# Editing a minibinder against a flavodoxin family protein

The starting design is a 65-residue minibinder that lays two helices and a short tail against a flavodoxin family protein from Tateyamaria.

Target sequence: MSATKPPAIYCYSKSGTTRHVAKALAQSTGAEVVPIDATRYNFPLLWMFRAIWDVGRANVLPLDFGSGILAKRPWIVVAAPIWADQLAPPGRTVLRELAASDIPVGVLTTSGRASEQPKCFSTCEAVLGRALAAQLNVQSRTVDTPDMTCKLAQFAEGLGQRHVSAVSDVVG

Starting binder: SSLFELERRFREFMKVYLDRRLAIAKKGVREEAARRGWSKEETEKRLVEAEDKNGIFYDVKVNND

Predicted starting complex, target first:
């Protein structure tokens, strides 16, 4: 007897901001955080040029996710920072892989100053080949505020997620 | 090392440059508002638009997540 796997958050984060937000979502939903391992952007200064190049070319990365990425789950979130108005390429690579499935997909991004990311989310839908179940950009300065908590809850509702709370007897 | 320090200096330079560019853009908006007699609401809308455009450039050049 096997159970459906928990939801997953595939997360890329260079300095940790996106990972922190992804962990907050995971704590409220029970989702598993799966790191996207992309070392292409680890070298100081050079990473910025690689990032801009890859975003401008709409590049994906040669990453191996194994068969687990297509396993049935209630939903999958791709979490990554915004680079040059677009989802960082590690996140784009996961979206490309998820195009082969029909699992509901949400995209969660972080940014420095820009508050809205409509171009990014439109591009994500094009890569995925279907509408996103939910989308949210979190500005760095709002991390760990009630505003972030509220927006993450709304984001999770868009995924079809029931809130994770103390067990209560609905019929009783 | 020296490459980490060079990146830090580049990021600091870019922050100063982008903040100055934003200040100039906002000053331009306020001067145009005065010339055309825009309402406070119209003026604020354009100031927000300028800030949003500047924020797009911050995400790779200044913010390093």
């Amino acid at each position: 007897m096997s159970a459906t796997k928990p939801p997953a958050i595939y997360c890329y984060s260079k300095s940790g901001t996106t990972r922190h937000v992804a962990k907050a979502l995971a704590q409220s939903t029970g989702a598993e955080v799966v790191p996207i391992d992309a070392t292409r952007y680890n070298f100081p200064l050079l990473w910025m040029f690689r990032a801009i190049w890859d975003v401008g070319r709409a590049n994906v990365l040669p990453l191996d996710f194994g068969s687990g990425i297509l396993a049935k789950r209630p939903w999958i979130v791709v979490a990554a920072p915004i680079w040059a108005d677009q989802l960082a390429p590690p996140g784009r690579t996961v979206l490309r892989e998820l195009a082969a499935s029909d699992i509901p997909v949400g995209v969660l991004t972080t940014s420095g100053r820009a508050s809205e990311q409509p171009k990014c989310f439109s591009t994500c839908e094009a890569v995925l080949g279907r509408a996103l179940a939910a989308q949210l950009n979190v500005q760095s300065r709002t991390v760990d505020t009630p505003d972030m908590t509220c927006k993450l809850a709304q984001f999770a509702e868009g995924l079809g997620q029931r809130h994770v709370s103390a067990v209560s007897d609905v019929v009783g | 090392s020296s490459l980490f320090e060079l990146e830090r200096r580049f990021r600091e330079f870019m922050k100063v440059y982008l903040d100055r560019r934003l200040a100039i853009a906002k000053k331009g908006v306020r001067e145009e508002a005065a010339r055309r007699g825009w309402s406070k609401e119209e003026t604020e809308k354009r100031l927000v638009e300028a800030e949003d455009k500047n924020g797009i450039f911050y995400d790779v050049k200044v913010n390093n997540d």

All structures and effects of edits described here are computed predictions, not measurements.

The binder's first helix covers a hydrophobic patch formed by target Phe43, Pro44, Leu45 and Met48. Its second helix runs past target Ile52, Trp83 and Arg113, and its tail hydrogen-bonds to the target segment from Ser13 to Thr18. Each variant is made from the best design so far, called the parent sequence.

## L6P

Can proline replace Leu6 in the binder's first helix? L6P is predicted to weaken binding. Leucine rests against target Leu45, whereas the variant cannot be placed reliably. Proline lacks a backbone amide hydrogen and may disrupt the helix.

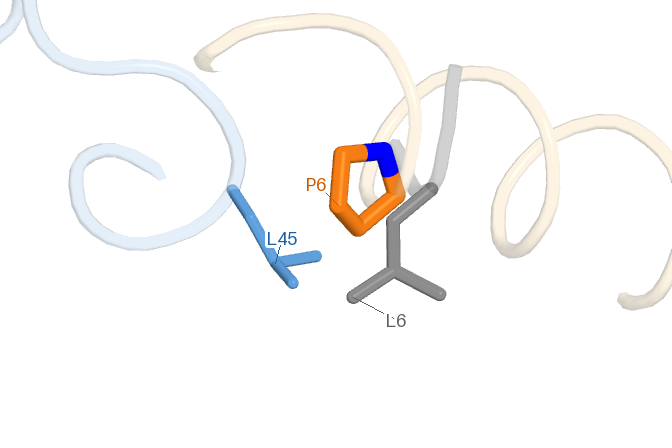
L6P near target Leu45, overlaid on the parent's pose, with the old side chain gray, the new one orange and target residues blue. These views use one predicted model apiece and draw its polar contacts as dashes; a bond that most other predictions lack is treated as absent in the text.

## F4V and D65L

What happens when binder Phe4 shrinks to valine and the terminal Asp65 becomes leucine? Predicted binding is about the same, and the parent sequence stays. Val4 only grazes target Pro44, which phenylalanine covers. Leu65 gives up aspartate's side-chain hydrogen bonds, but bonds through its backbone and packs against target Thr17, Thr110 and Ser111, perhaps in compensation.

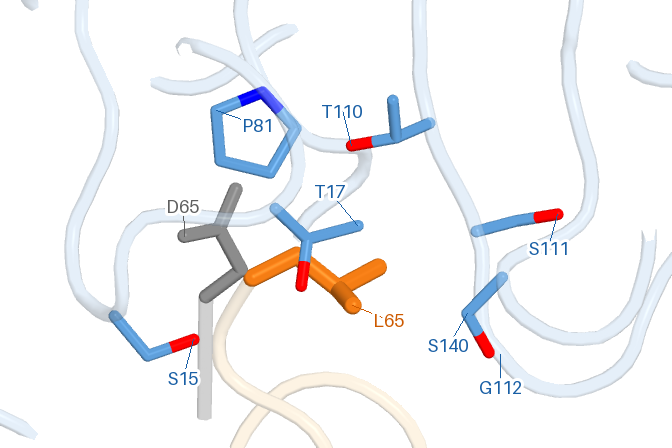
D65L among target Thr17, Pro81, Thr110 and Ser111.

## K61F

How does phenylalanine fare in place of Lys61, on the binder's second helix? K61F is expected to enhance affinity greatly and is carried forward. Lysine scarcely reaches target Met48, while the ring lies against Met48, Phe49 and Ile52. Burying this hydrophobic surface probably explains the gain.

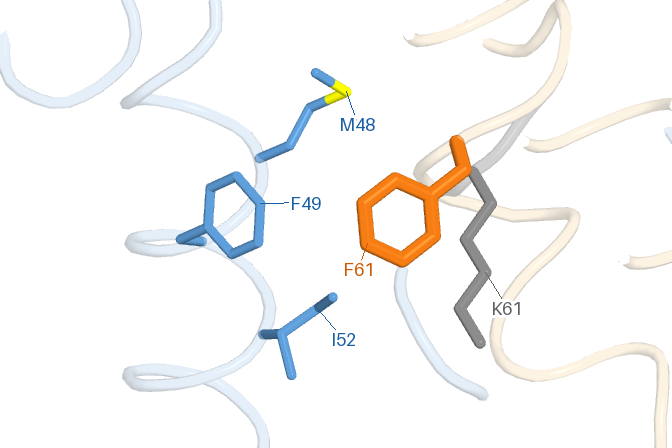
K61F beside target Met48, Phe49 and Ile52.

## R11W

Does the same patch welcome tryptophan at binder position 11? R11W scores far below the parent sequence. Arginine leans on target Met48, but the variant has no dependable placement. The rigid ring may be too bulky, though there are no contacts to confirm this.

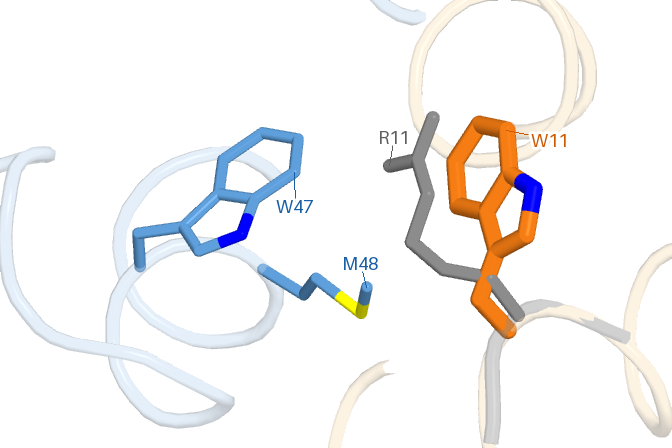
R11W near target Trp47 and Met48.

## D65Q

What if the binder ends in glutamine instead of aspartate? D65Q leaves expected affinity essentially unchanged and is set aside. Aspartate's side-chain hydrogen bonds to the target's Ser13 to Thr18 segment give way to backbone bonds, while glutamine reaches target Thr110 and Ser111. The exchange appears even.

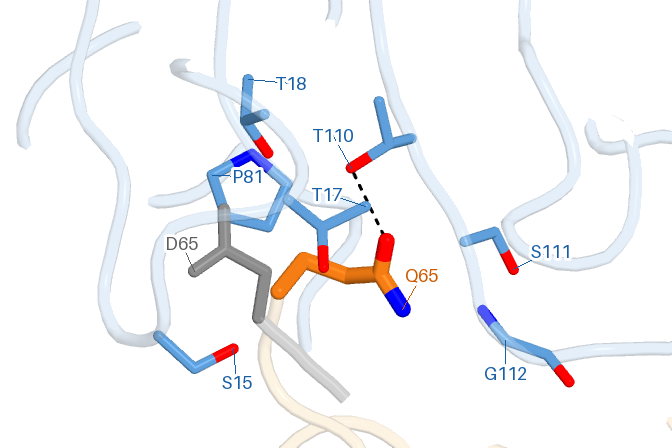
D65Q among target Ser15, Thr18, Thr110 and Ser111.

## N63Y

Does tyrosine suit position 63, at the end of the binder's second helix? N63Y is predicted to strengthen binding and joins the parent sequence. Asparagine has no consistent partner in the parent. Tyrosine hydrogen-bonds to target Thr110 and packs along Thr110, Ser111 and Gly112, suggesting that its longer reach helps.

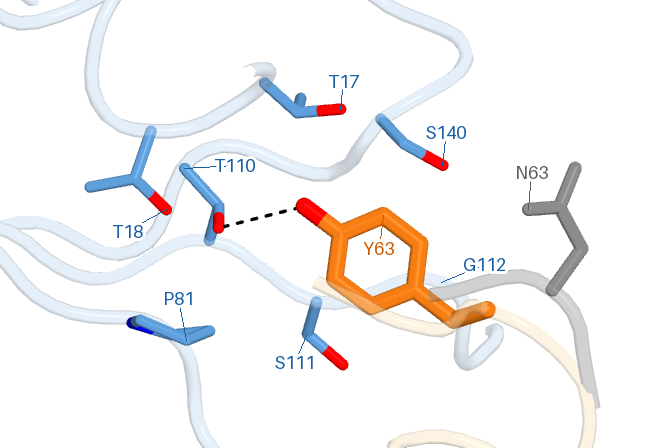
N63Y beside target Thr110, Ser111 and Gly112.

## V60I and D65Q

How does the terminal glutamine do alongside isoleucine at binder position 60? By the model, this variant is more likely to bind, and both edits are kept. Ile60 retains valine's contacts with target Trp47, Met48, Ile52 and Trp83 and adds Ala51. Gln65 hydrogen-bonds to target Thr110 and the Ser111 backbone, while binder Tyr63 now lies against target Gly112 and Arg113.

The earlier neutral result for D65Q points toward fuller packing by isoleucine as the cause. However, the parent has since gained Tyr63, so neither edit can take sole credit.

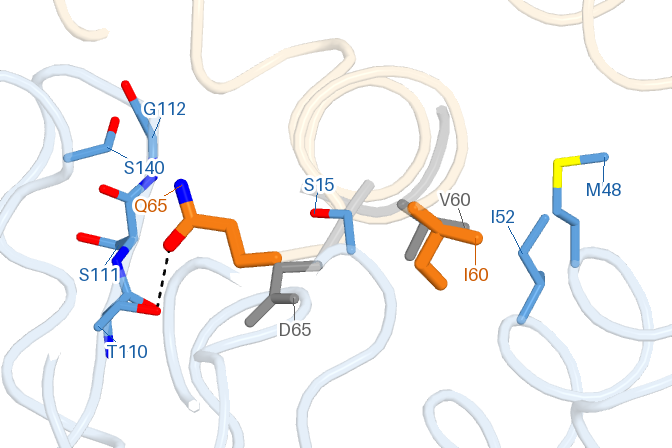
V60I and D65Q with target Met48, Ile52, Thr110 and Ser111.

## I56L and I60F

What follows when binder Ile56 becomes leucine and Ile60 grows to phenylalanine? The pair is expected to reduce affinity. Leu56 keeps target Ala84 but trades hydrophobic Ile52 and Val55 for Asp85. Phe60 meets the same residues as isoleucine despite its bulk. Either lost packing or crowding could be responsible.

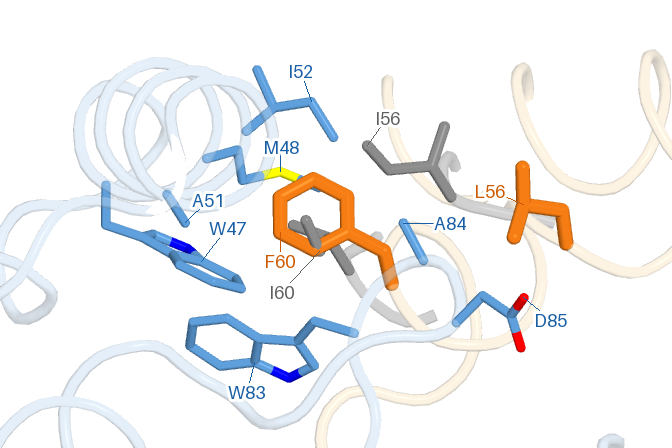
I56L and I60F among target Met48, Ile52, Trp83 and Asp85.

## L6I and D59F

Can the binder take isoleucine at position 6 and phenylalanine at 59? Together they are predicted to weaken binding sharply. Ile6 keeps little of leucine's contact with target Leu45. Phe59 touches target Ala51, Trp83 and Ala84, but forfeits aspartate's salt bridge to Arg113 and hydrogen bond to the Ala84 backbone. Both edits may contribute.

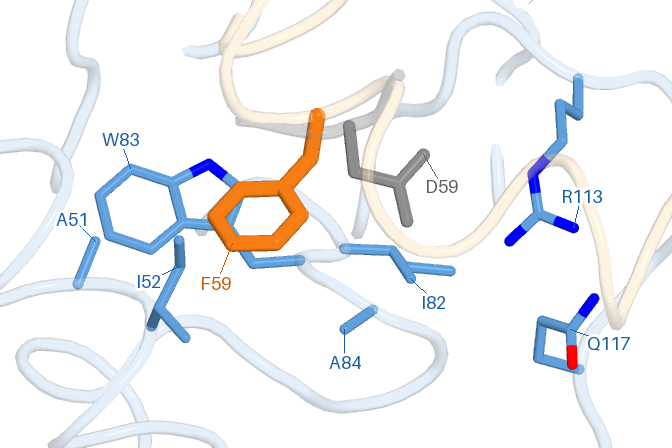
D59F near target Trp83, Ala84 and Arg113.

## N64H

Is histidine a match for Asn64 in the binder's tail? N64H scores below the parent sequence. Packing against target Lys14 and Trp47 survives, as does the backbone bond to Trp83, but the hydrogen bond to Ser15 disappears. Asparagine's small amide may fit this loop better.

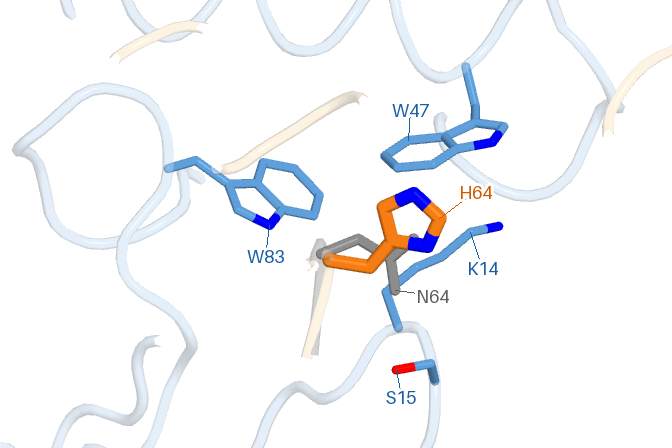
N64H among target Lys14, Ser15, Trp47 and Trp83.

## V48K

What does lysine do in place of Val48, earlier in the binder's second helix? V48K makes binding less likely, by the model. Valine touches target Ser115, whereas lysine finds no lasting partner, and binder Asp52 loses its salt bridge to target Arg113. Added positive charge may be unwelcome near that arginine.

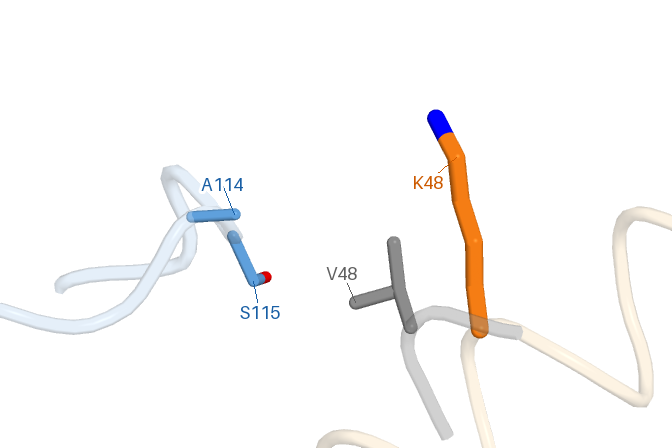
V48K near target Ala114 and Ser115.

## F4K

And lysine for Phe4, near the binder's amino terminus? Expected affinity falls with F4K. Both side chains touch target Pro44, although binder Glu7 loses its contact there. A flat ring plausibly covers proline better, but F4V was tolerated alongside D65L, so the contacts explain little.

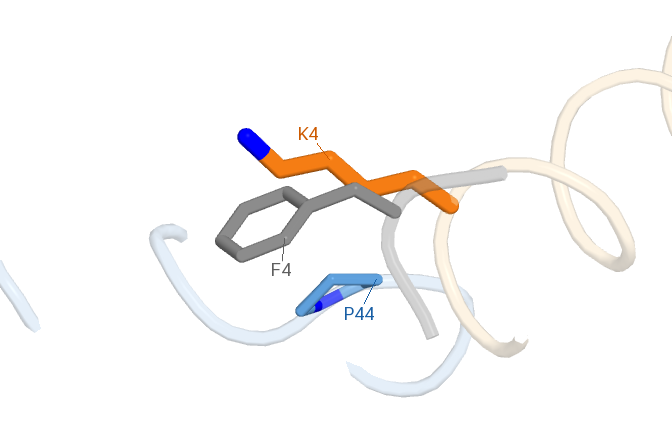
F4K beside target Pro44.

## Q65L

Can leucine stand in for the binder's terminal glutamine? Q65L is predicted to weaken binding. Leucine still bonds through its backbone and packs against target Thr110 and Ser111, but cannot hydrogen-bond to them and leaves Pro81. These losses may matter more in the present parent, since leucine, paired with F4V, matched aspartate earlier.

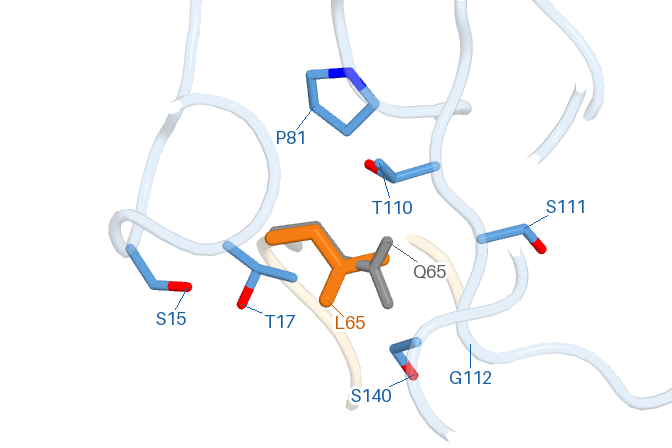
Q65L among target Thr17, Pro81, Thr110 and Ser111.

## Q65Y

How about tyrosine at that same binder position? Q65Y scores far below the parent sequence. Glutamine's contacts with target Thr17, Thr18, Pro81, Thr110 and Ser111 vanish, leaving only backbone bonds to Lys14 and Ser15. The ring seems too large for a site that accommodates aspartate, glutamine and leucine.

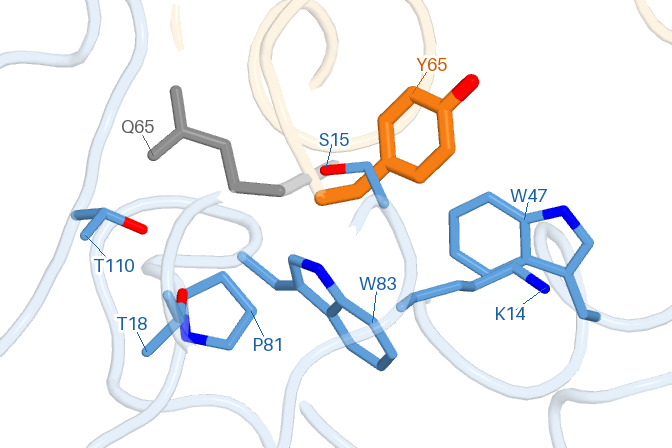
Q65Y near target Lys14, Ser15, Pro81 and Thr110.

## D52I

What comes of exchanging Asp52 for isoleucine on the binder's second helix? D52I is expected to reduce affinity. Aspartate forms a salt bridge with target Arg113 and a hydrogen bond with Ser115, while isoleucine makes no stable contact. This loop apparently prefers a polar, acidic partner.

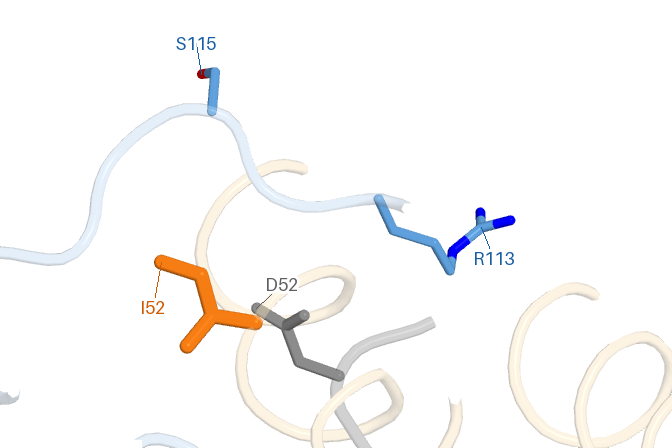
D52I near target Arg113 and Ser115.

## Y58S and I60Q

What if binder Tyr58 becomes serine and Ile60 becomes glutamine? The model makes this variant much less likely to bind. Serine hardly reaches target Arg113, where tyrosine rests. Gln60 keeps target Ile52 and Trp83 but loses Trp47, Met48 and Ala51. A polar amide probably suits this hydrophobic pocket poorly, though the edits' effects cannot be separated.

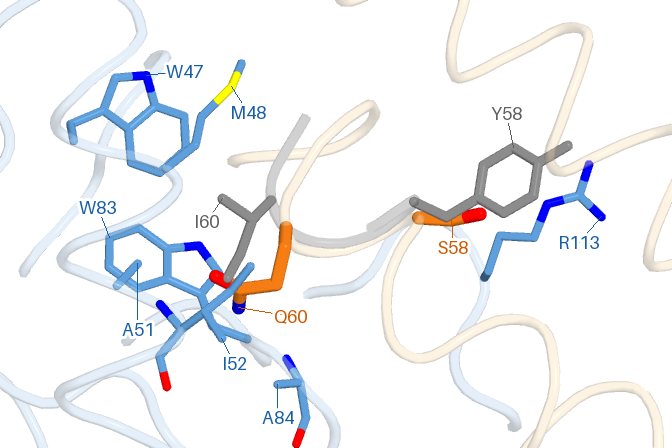
Y58S and I60Q with target Trp47, Met48, Ile52, Trp83 and Arg113.

## The resulting design and the target's preferences

The best design carries V60I, K61F, N63Y and D65Q. It scores far above the start, and its interface is predicted with confidence.

Final binder: SSLFELERRFREFMKVYLDRRLAIAKKGVREEAARRGWSKEETEKRLVEAEDKNGIFYDIFVYNQ

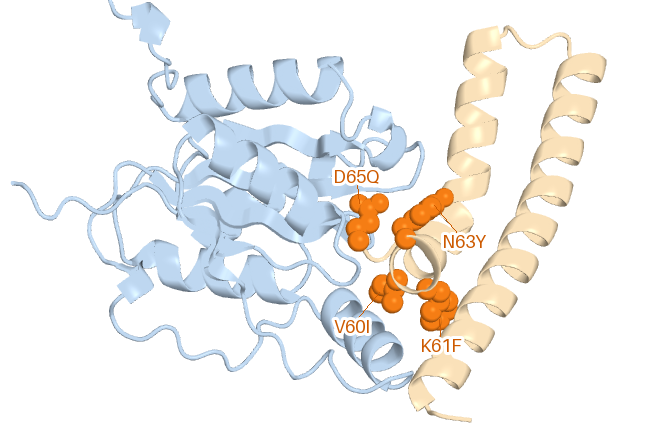
The final complex, with the target pale blue, the binder pale orange and side chains that differ from the start as orange spheres.

The predictions favor hydrophobic cover for the target helix bearing Met48 and Ile52: phenylalanine at binder position 61, the clearest single gain, with isoleucines at 56 and 60. Binder Phe4, Leu6, Glu7, Phe10 and Arg11 extend the interface across target Pro44, Leu45 and Met48.

Around target Arg113 and Ser115, they favor acidic side chains at binder positions 52 and 59, with packing from Val48, Tyr58 and Tyr63. In the binder's tail, they favor modest polar residues, Asn64 and Gln65, that make hydrogen bonds while the backbone sits against target Ser13 to Thr18.

They argue against proline at binder position 6, large rings at 11 or 65, lysine at 4 or 48, and trading salt bridges to target Arg113 for hydrophobic side chains.